# Helical minibinder variants against CheW

The surface covered by this binder on CheW, a chemotaxis protein from Caulobacteraceae, consists mostly of β-strands, bordered by loops and a short stretch of helix. Aliphatic side chains form a hydrophobic patch there, with acidic residues and arginines nearby.

Target sequence: MLISKGDRRELVGFRVGEQAFCIDITSVLEIRGWTPTTPLPRAPDYMKGVVNLRGVVLPIIDLAARLGLPTKEPSARHAIMVVKCGSRTVGLLVEAVSDIVELDDGMRQQTPDMGDDGGPGVIAGIFAVDGEMISLLDLDNVLPPLAEAA

Starting binder, 71 residues: NNKEIKELRKKAKKFMRREFAKIDNPSEVSKVFEEAMDFVKSQGLDLSELEQRKVVIRVFFKVFREWAARQ

Backbone model:
Amino acid sequence: MLISKGDRRELVGFRVGEQAFCIDITSVLEIRGWTPTTPLPRAPDYMKGVVNLRGVVLPIIDLAARLGLPTKEPSARHAIMVVKCGSRTVGLLVEAVSDIVELDDGMRQQTPDMGDDGGPGVIAGIFAVDGEMISLLDLDNVLPPLAEAA
Amino acid sequence: NNKEIKELRKKAKKFMRREFAKIDNPSEVSKVFEEAMDFVKSQGLDLSELEQRKVVIRVFFKVFREWAARQ
Repeated sequence: MLISKGDRRELVGFRVGEQAFCIDITSVLEIRGWTPTTPLPRAPDYMKGVVNLRGVVLPIIDLAARLGLPTKEPSARHAIMVVKCGSRTVGLLVEAVSDIVELDDGMRQQTPDMGDDGGPGVIAGIFAVDGEMISLLDLDNVLPPLAEAA
Repeated sequence: NNKEIKELRKKAKKFMRREFAKIDNPSEVSKVFEEAMDFVKSQGLDLSELEQRKVVIRVFFKVFREWAARQ
């Protein structure tokens, strides 16, 4: 997750509204097209539900909702990025990916006070790339803690 | 090296476009991804599985966007 001095990381960039976000490309295991989910009772609003991925139950997170941003009805333009979050595997519902970007520690910016929709736990860092600010997500914090969900 | 990686990306892109042309349903997209991983592995470059996956992901999103726009 952490970018060391002199190292460059490849990230998958995407947008939600006018805001740019990215995740580490090494966390992406596969990509699926959108399919309807089975809702989970008592799940947080950002949890769309689950799908069957080759016999395994895969929880699907609406990433816009998780970040406290406006959501859209899923369509053929949406994809599910299957990503590794620690020991768990989840699907992130996103609109079509924008670009692959490379970041290094020299692009890192001060993290502002995050008293907004995403909360301090979901942003691992903010980077300046070609005059644009891009927020790196902390995938370990995208899902609720297991104790809280229980 | 860089030249071999660039050629692999070109081959993978052509392969993916061909496979995407065969599908109509978003539920089939993951099969194209799996086949692309197999294709990249079959090309015989000395790449780790992670490096192979990066090649696929980089190209996959471009082709997927093209396909999705036509749906």

The binder met this surface with its second and third helices. Each design was made from, and compared with, the template, meaning the best design up to that point. All structures and binding effects described here were computed, and experiments would be needed to confirm them.

## 1. S30G

After S30G, the predicted affinity for CheW was higher. Ser30, on binder helix 2, had rested against target Arg32, whereas glycine only grazed Ile31 and Arg32. Removing the side chain may have eased a tight approach to the strand. This design became the template.

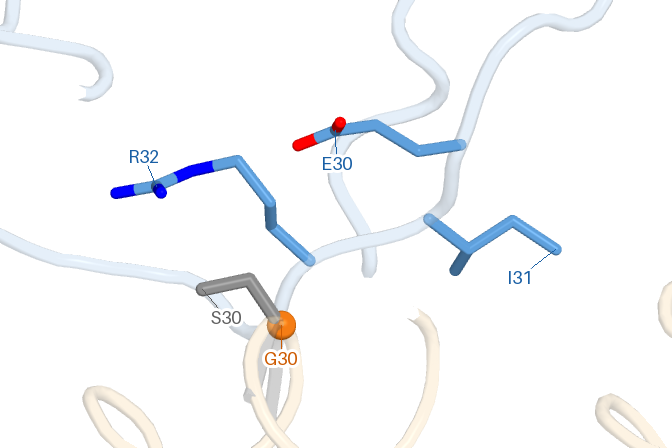
S30G beside target Glu30, Ile31 and Arg32, with the old side chain in gray, the new residue in orange and target residues in blue. The close-ups each come from a single predicted structure, whose polar contacts are dashed; the text counts only contacts that most of the models share.

## 2. I57M

The I57M variant gave a large predicted loss of affinity. Ile57, on helix 3, had sat against target Ile25 and Val28, and with methionine the binder could not be placed reliably. This hydrophobic spot probably suited a compact, branched side chain better than a long, flexible one.

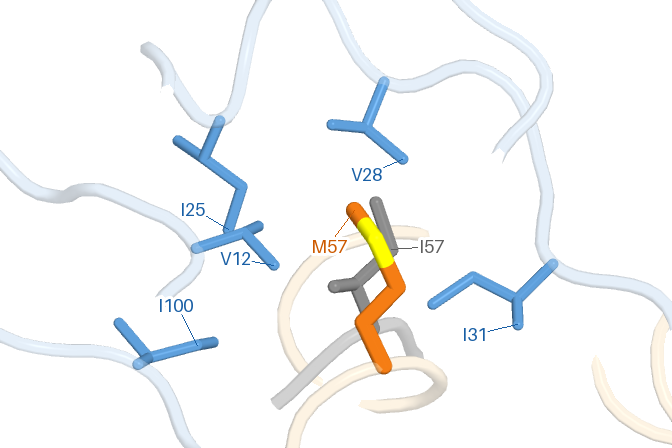
I57M among target Val12, Ile25, Val28, Ile31 and Ile100.

## 3. F33H and L50N

Modelled binding deteriorated sharply after F33H and L50N. On helix 2, histidine kept the contacts with target Glu30 and Ile31 but lost Leu29; on helix 3, asparagine gave up the leucine's contact with target Thr26. Both mutations made a hydrophobic contact residue polar, and either could have been responsible.

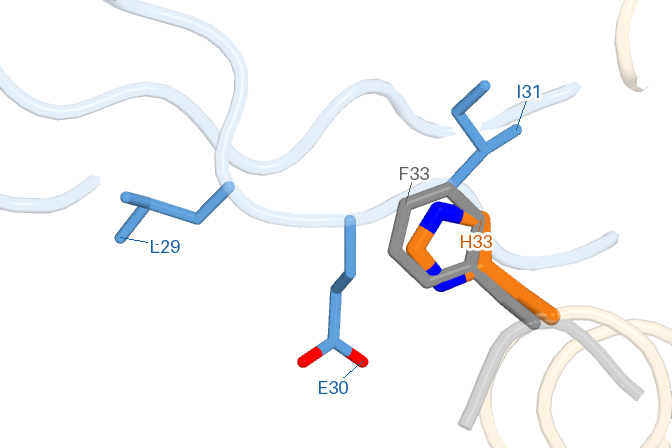
F33H beside target Leu29, Glu30 and Ile31.

## 4. V29W and F64V

Our calculations indicated that V29W with F64V disfavored complex formation. Trp29, on helix 2, lay against target Arg32 and Gly33 as valine had, and binder Pro26 gained a backbone hydrogen bond with Gly33. Val64, on helix 3, no longer reached target Ala79, which made the missing ring the likelier cause, although it was not tested alone here.

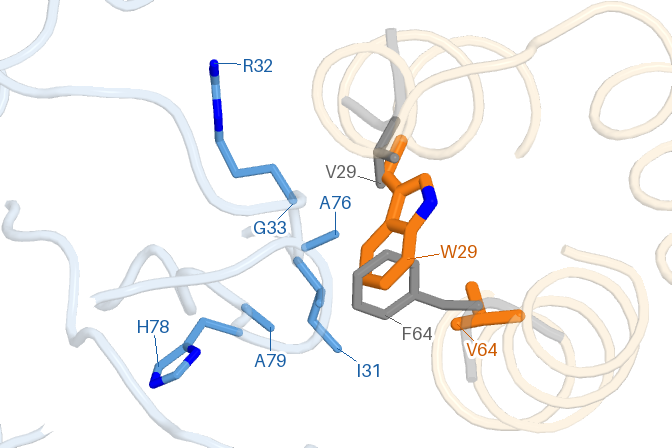
V29W and F64V with target Ile31, Arg32, Gly33 and Ala79.

## 5. L50Q and R53Y

After L50Q and R53Y, the computed affinity was far lower. These neighbors on helix 3 had touched target Thr26 and Leu29, respectively. The variant had no dependable binding geometry, so the contacts could not show which mutation mattered more.

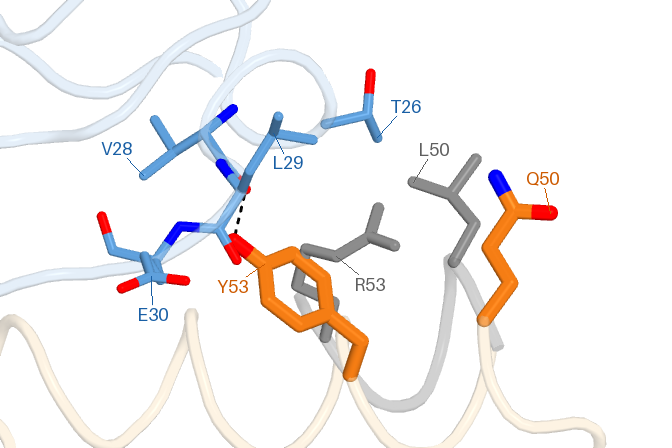
L50Q and R53Y near target Thr26, Val28, Leu29 and Glu30.

## 6. N25G and A36S

The variant carrying N25G and A36S showed a predicted gain in affinity. Neither binder position, 25 in a loop or 36 in helix 2, touched CheW consistently before or after. Binder Phe64 picked up target Ile31, hinting at an indirect adjustment, but the contacts offered no direct explanation. Both mutations joined S30G in the template.

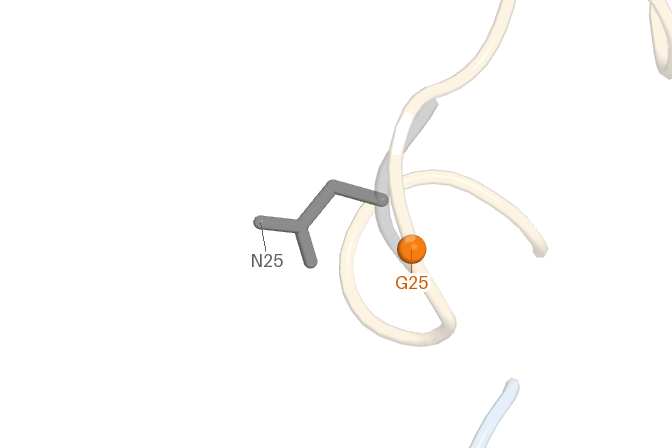
N25G, with no target residue near enough to be drawn.

## 7. K54R and A68V

Predicted binding weakened after K54R and A68V, both on helix 3. The arginine kept the lysine's salt bridge to target Glu10 and its contact with Ile25, while the valine stayed against target Arg77. Elsewhere, binder Phe61 lost target Met81 and binder Gln71 lost target Ala76, so the added bulk may have shifted the helix.

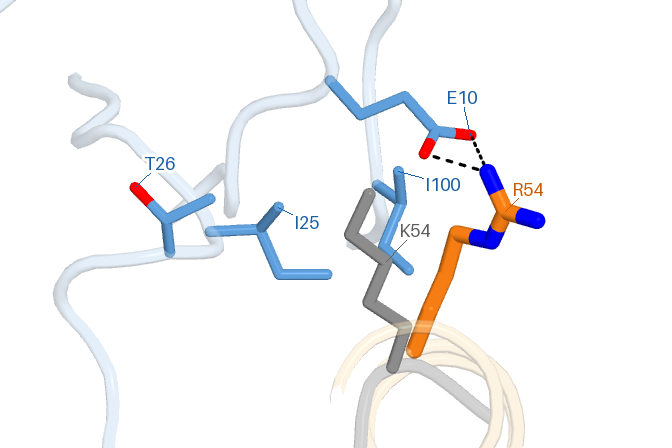
K54R with target Glu10, Ile25, Thr26 and Ile100.

## 8. V29T

In our calculations, V29T was roughly neutral toward complex formation. Threonine exchanged the valine's packing against target Arg32 and Gly33 for a hydrogen bond to the Gly33 backbone. Contacts gained and lost elsewhere apparently balanced out as well, and the template kept Val29.

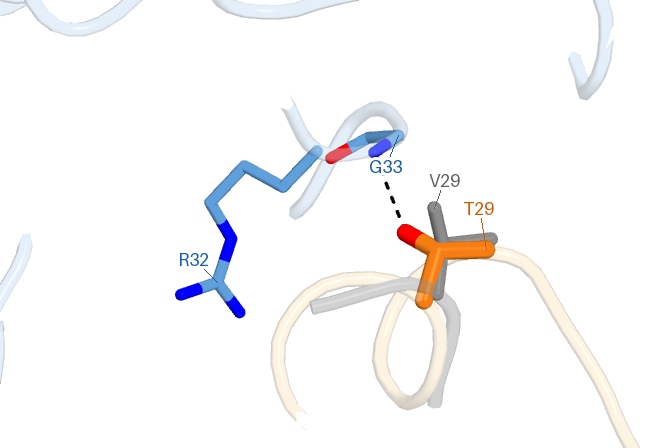
V29T beside target Arg32 and Gly33.

## 9. W67M

After W67M, the expected affinity was much lower. Trp67, on helix 3, had only brushed target Ala76, too little to explain the drop, and methionine made no lasting contact. Binder Pro26 lost target Gly33 and Ala76, and binder Phe64 lost target Ile31, suggesting that the indole had helped position other interface residues.

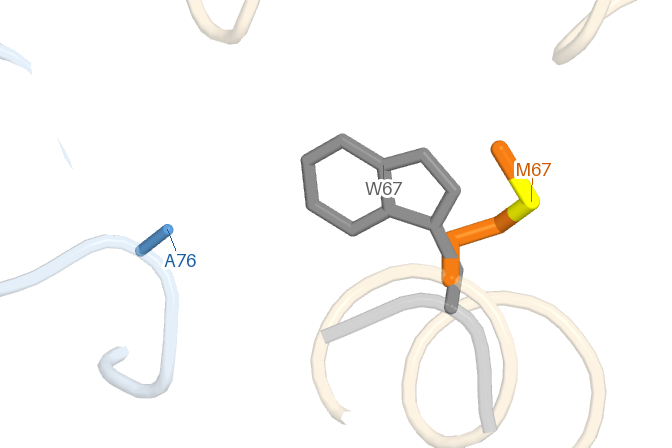
W67M near target Ala76.

## 10. F33Y

The F33Y variant came with a large loss in predicted affinity. Tyrosine retained target Glu30 and Ile31, and added both packing against Leu29 and a hydrogen bond to its backbone. The contacts alone therefore did not explain the result; desolvating the hydroxyl may have cost more than the bond returned.

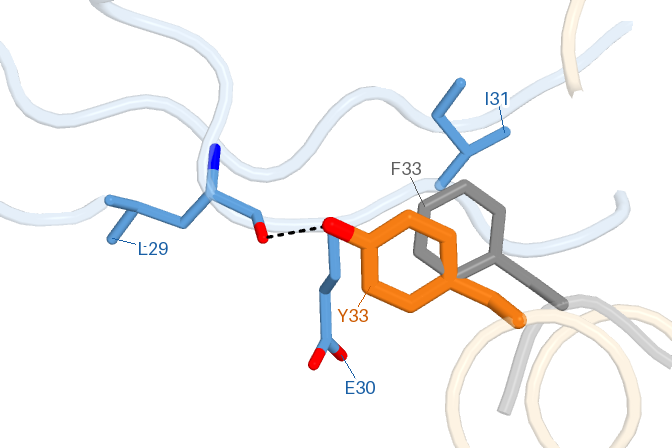
F33Y beside target Leu29, Glu30 and Ile31.

## 11. F64S

Computed binding fell steeply after F64S. The phenyl ring had covered target Ile31 and Ala79, and with serine no reliable complex emerged. As with valine in design 4, a small side chain seemed unable to fill this hydrophobic space.

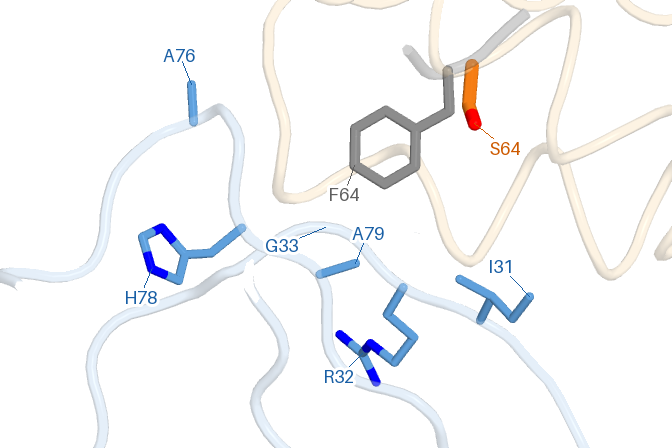
F64S with surrounding target residues, including Ile31, His78 and Ala79.

## 12. R53I and F61E

The calculations indicated that R53I with F61E strongly disfavored the complex. Binder Arg53 had leaned on target Leu29, and Phe61, on helix 3, on target Val12, Ile31, Met81 and Val97. The variant's placement was uncertain. A carboxylate in that nonpolar patch would probably be costly, though R53I may also have contributed.

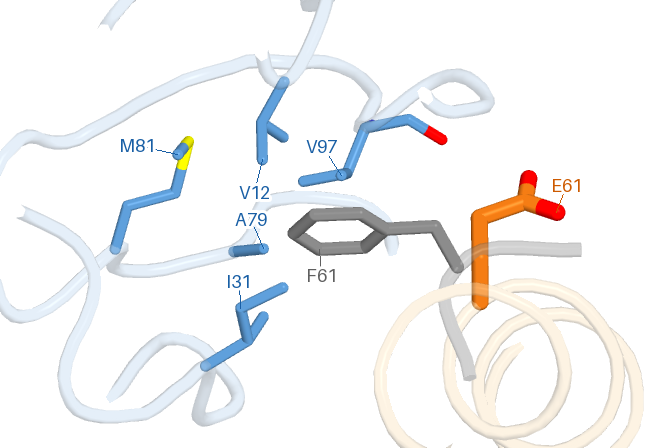
F61E among target Val12, Ile31, Ala79, Met81 and Val97.

## 13. E34Q and R58W

After E34Q and R58W, the predicted affinity was about the same. On helix 2, glutamine gave up a salt bridge to target Arg54 but removed a like charge near target Glu30. On helix 3, tryptophan lost the bridge to target Glu10 but kept Ile100. Binder Lys62 gained a bridge to target Asp99 and binder Ile57 reached target Ile31, perhaps compensating. The template was unchanged.

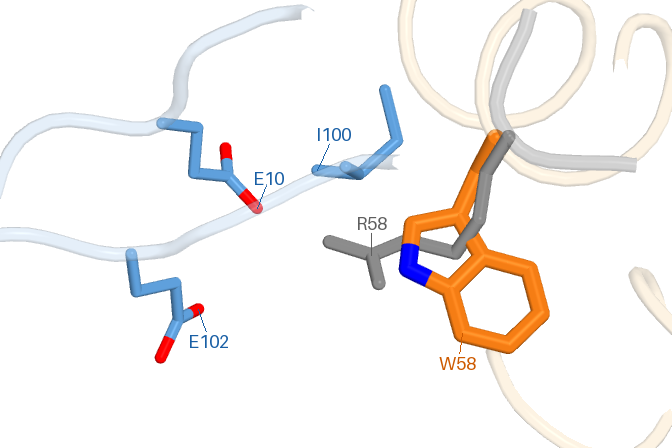
R58W near target Glu10, Ile100 and Glu102.

## 14. S27T

The S27T variant was about level with the template in modelled affinity. Either side chain, early in helix 2, only skimmed target Trp34 and Thr35, so the extra methyl presumably had little to act on. The mutation was not carried forward.

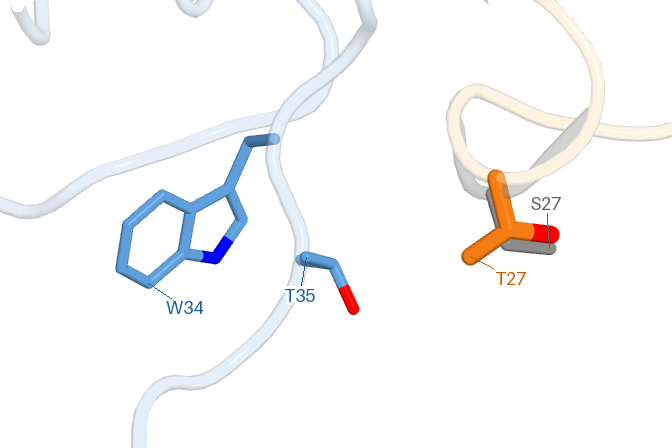
S27T beside target Trp34 and Thr35.

## 15. F61L

Predicted binding improved greatly after F61L. Leucine kept target Val12, Ile31 and Val97, released Met81, and reached Ser98, Asp99 and Ile100. On helix 2, Pro26 traded target Gly33 for Trp34, Ser27 formed a backbone hydrogen bond with that tryptophan, and Glu34 gained a salt bridge to target Arg32. The smaller side chain may have let both helices seat better. This design became the template.

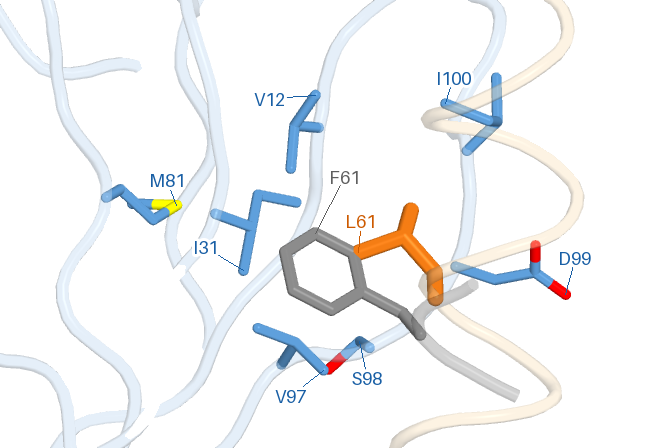
F61L among target Val12, Ile31, Met81 and Val97 through Ile100.

## 16. P26Y and L61V

By our calculations, P26Y with L61V disfavored complex formation. Tyr26 kept target Ala76 but exchanged Trp34 for Gly33 and Arg77, and binder Ser27 lost its backbone bond. Val61 no longer touched target Val12, Ile31 or Ser98. Valine may have been too short, or tyrosine may have disturbed the start of helix 2.

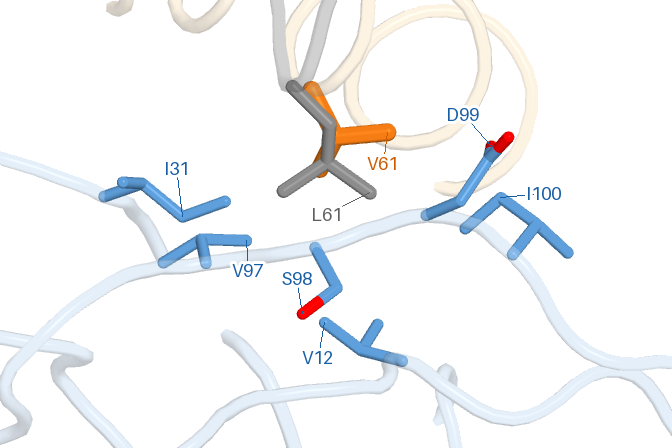
L61V among target Val12, Ile31 and Val97 through Ile100.

## 17. R53D and K54F

After R53D and K54F, the modelled affinity was far lower. Binder Arg53 had hydrogen-bonded to the backbone of target Val28 and lain against Leu29, while binder Lys54 had paired with target Glu10. No trustworthy pose remained, plausibly because two positive charges were removed and a negative one added near acidic target residues.

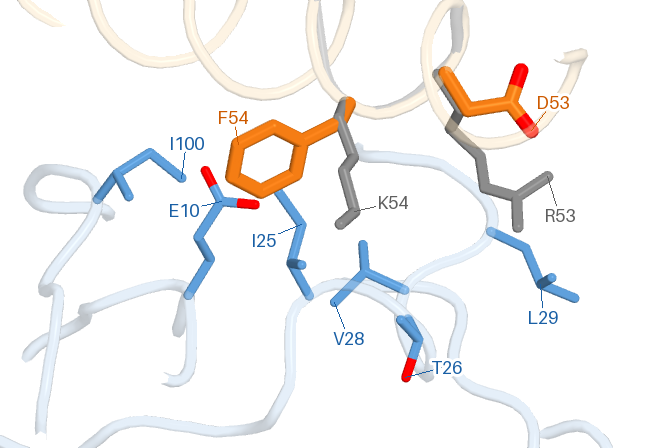
R53D and K54F laid onto the template's pose, near target Glu10, Ile25, Val28 and Leu29.

## 18. V29I and F64L

The variant with V29I and F64L showed a predicted loss of affinity. Ile29 preserved the contacts with target Arg32 and Gly33, but Leu64 lost target Ala79 and scarcely reached Ile31. Helix 2 also lost its hold on target Trp34 and its salt bridge to Arg32. This fitted a need for a large side chain at binder position 64, without excluding an effect of V29I.

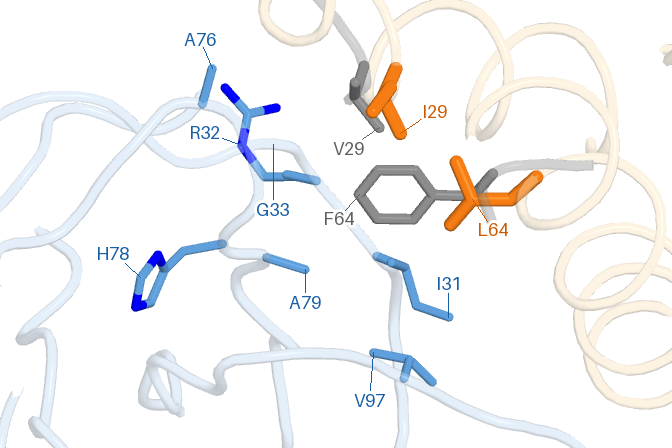
V29I and F64L with target Ile31, Arg32, Gly33 and Ala79.

## The resulting binder

The best design overall was design 15, which carried N25G, S30G, A36S and F61L. It was predicted to bind far better than the start, with a confidently modelled interface.

Final sequence: NNKEIKELRKKAKKFMRREFAKIDGPSEVGKVFEESMDFVKSQGLDLSELEQRKVVIRVFLKVFREWAARQ

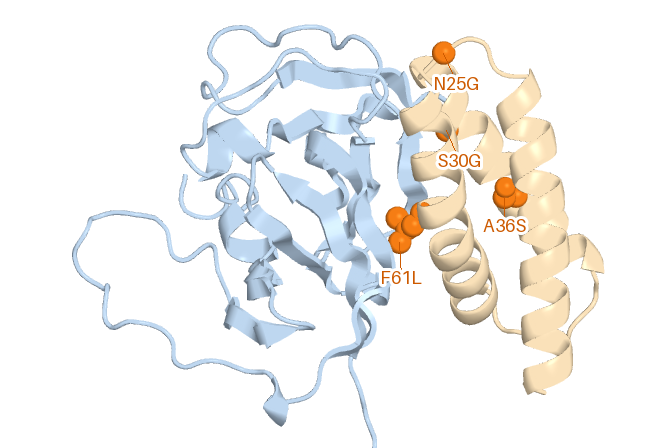
The whole final complex, with CheW in pale blue, the binder in pale orange and side chains that differ from the start as orange spheres.

## What CheW wants from a binder

The predictions favored a hydrophobic center of binder Phe33, Ile57, Phe60, Leu61 and Phe64, covering target Ile31 and its neighbors. Single mutations supported leucine over phenylalanine at 61, isoleucine over methionine at 57, and phenylalanine over tyrosine at 33 and over serine at 64. They also favored glycine at 30 and tryptophan at 67, despite sparse direct contact.

At the rim, the preferred designs kept binder Leu50 against target Thr26, binder Arg53 beside target Val28 and Leu29, and binder Lys54 paired with target Glu10. That evidence came from paired mutations, as did the benefit of Gly25 with Ser36. Binder positions 27 and 29 tolerated threonine, and E34Q with R58W was tolerated as a pair.

The predictions argued against putting polar or charged groups in the hydrophobic center, shrinking binder Phe64 or Trp67, and removing the positive charges at binder positions 53 and 54.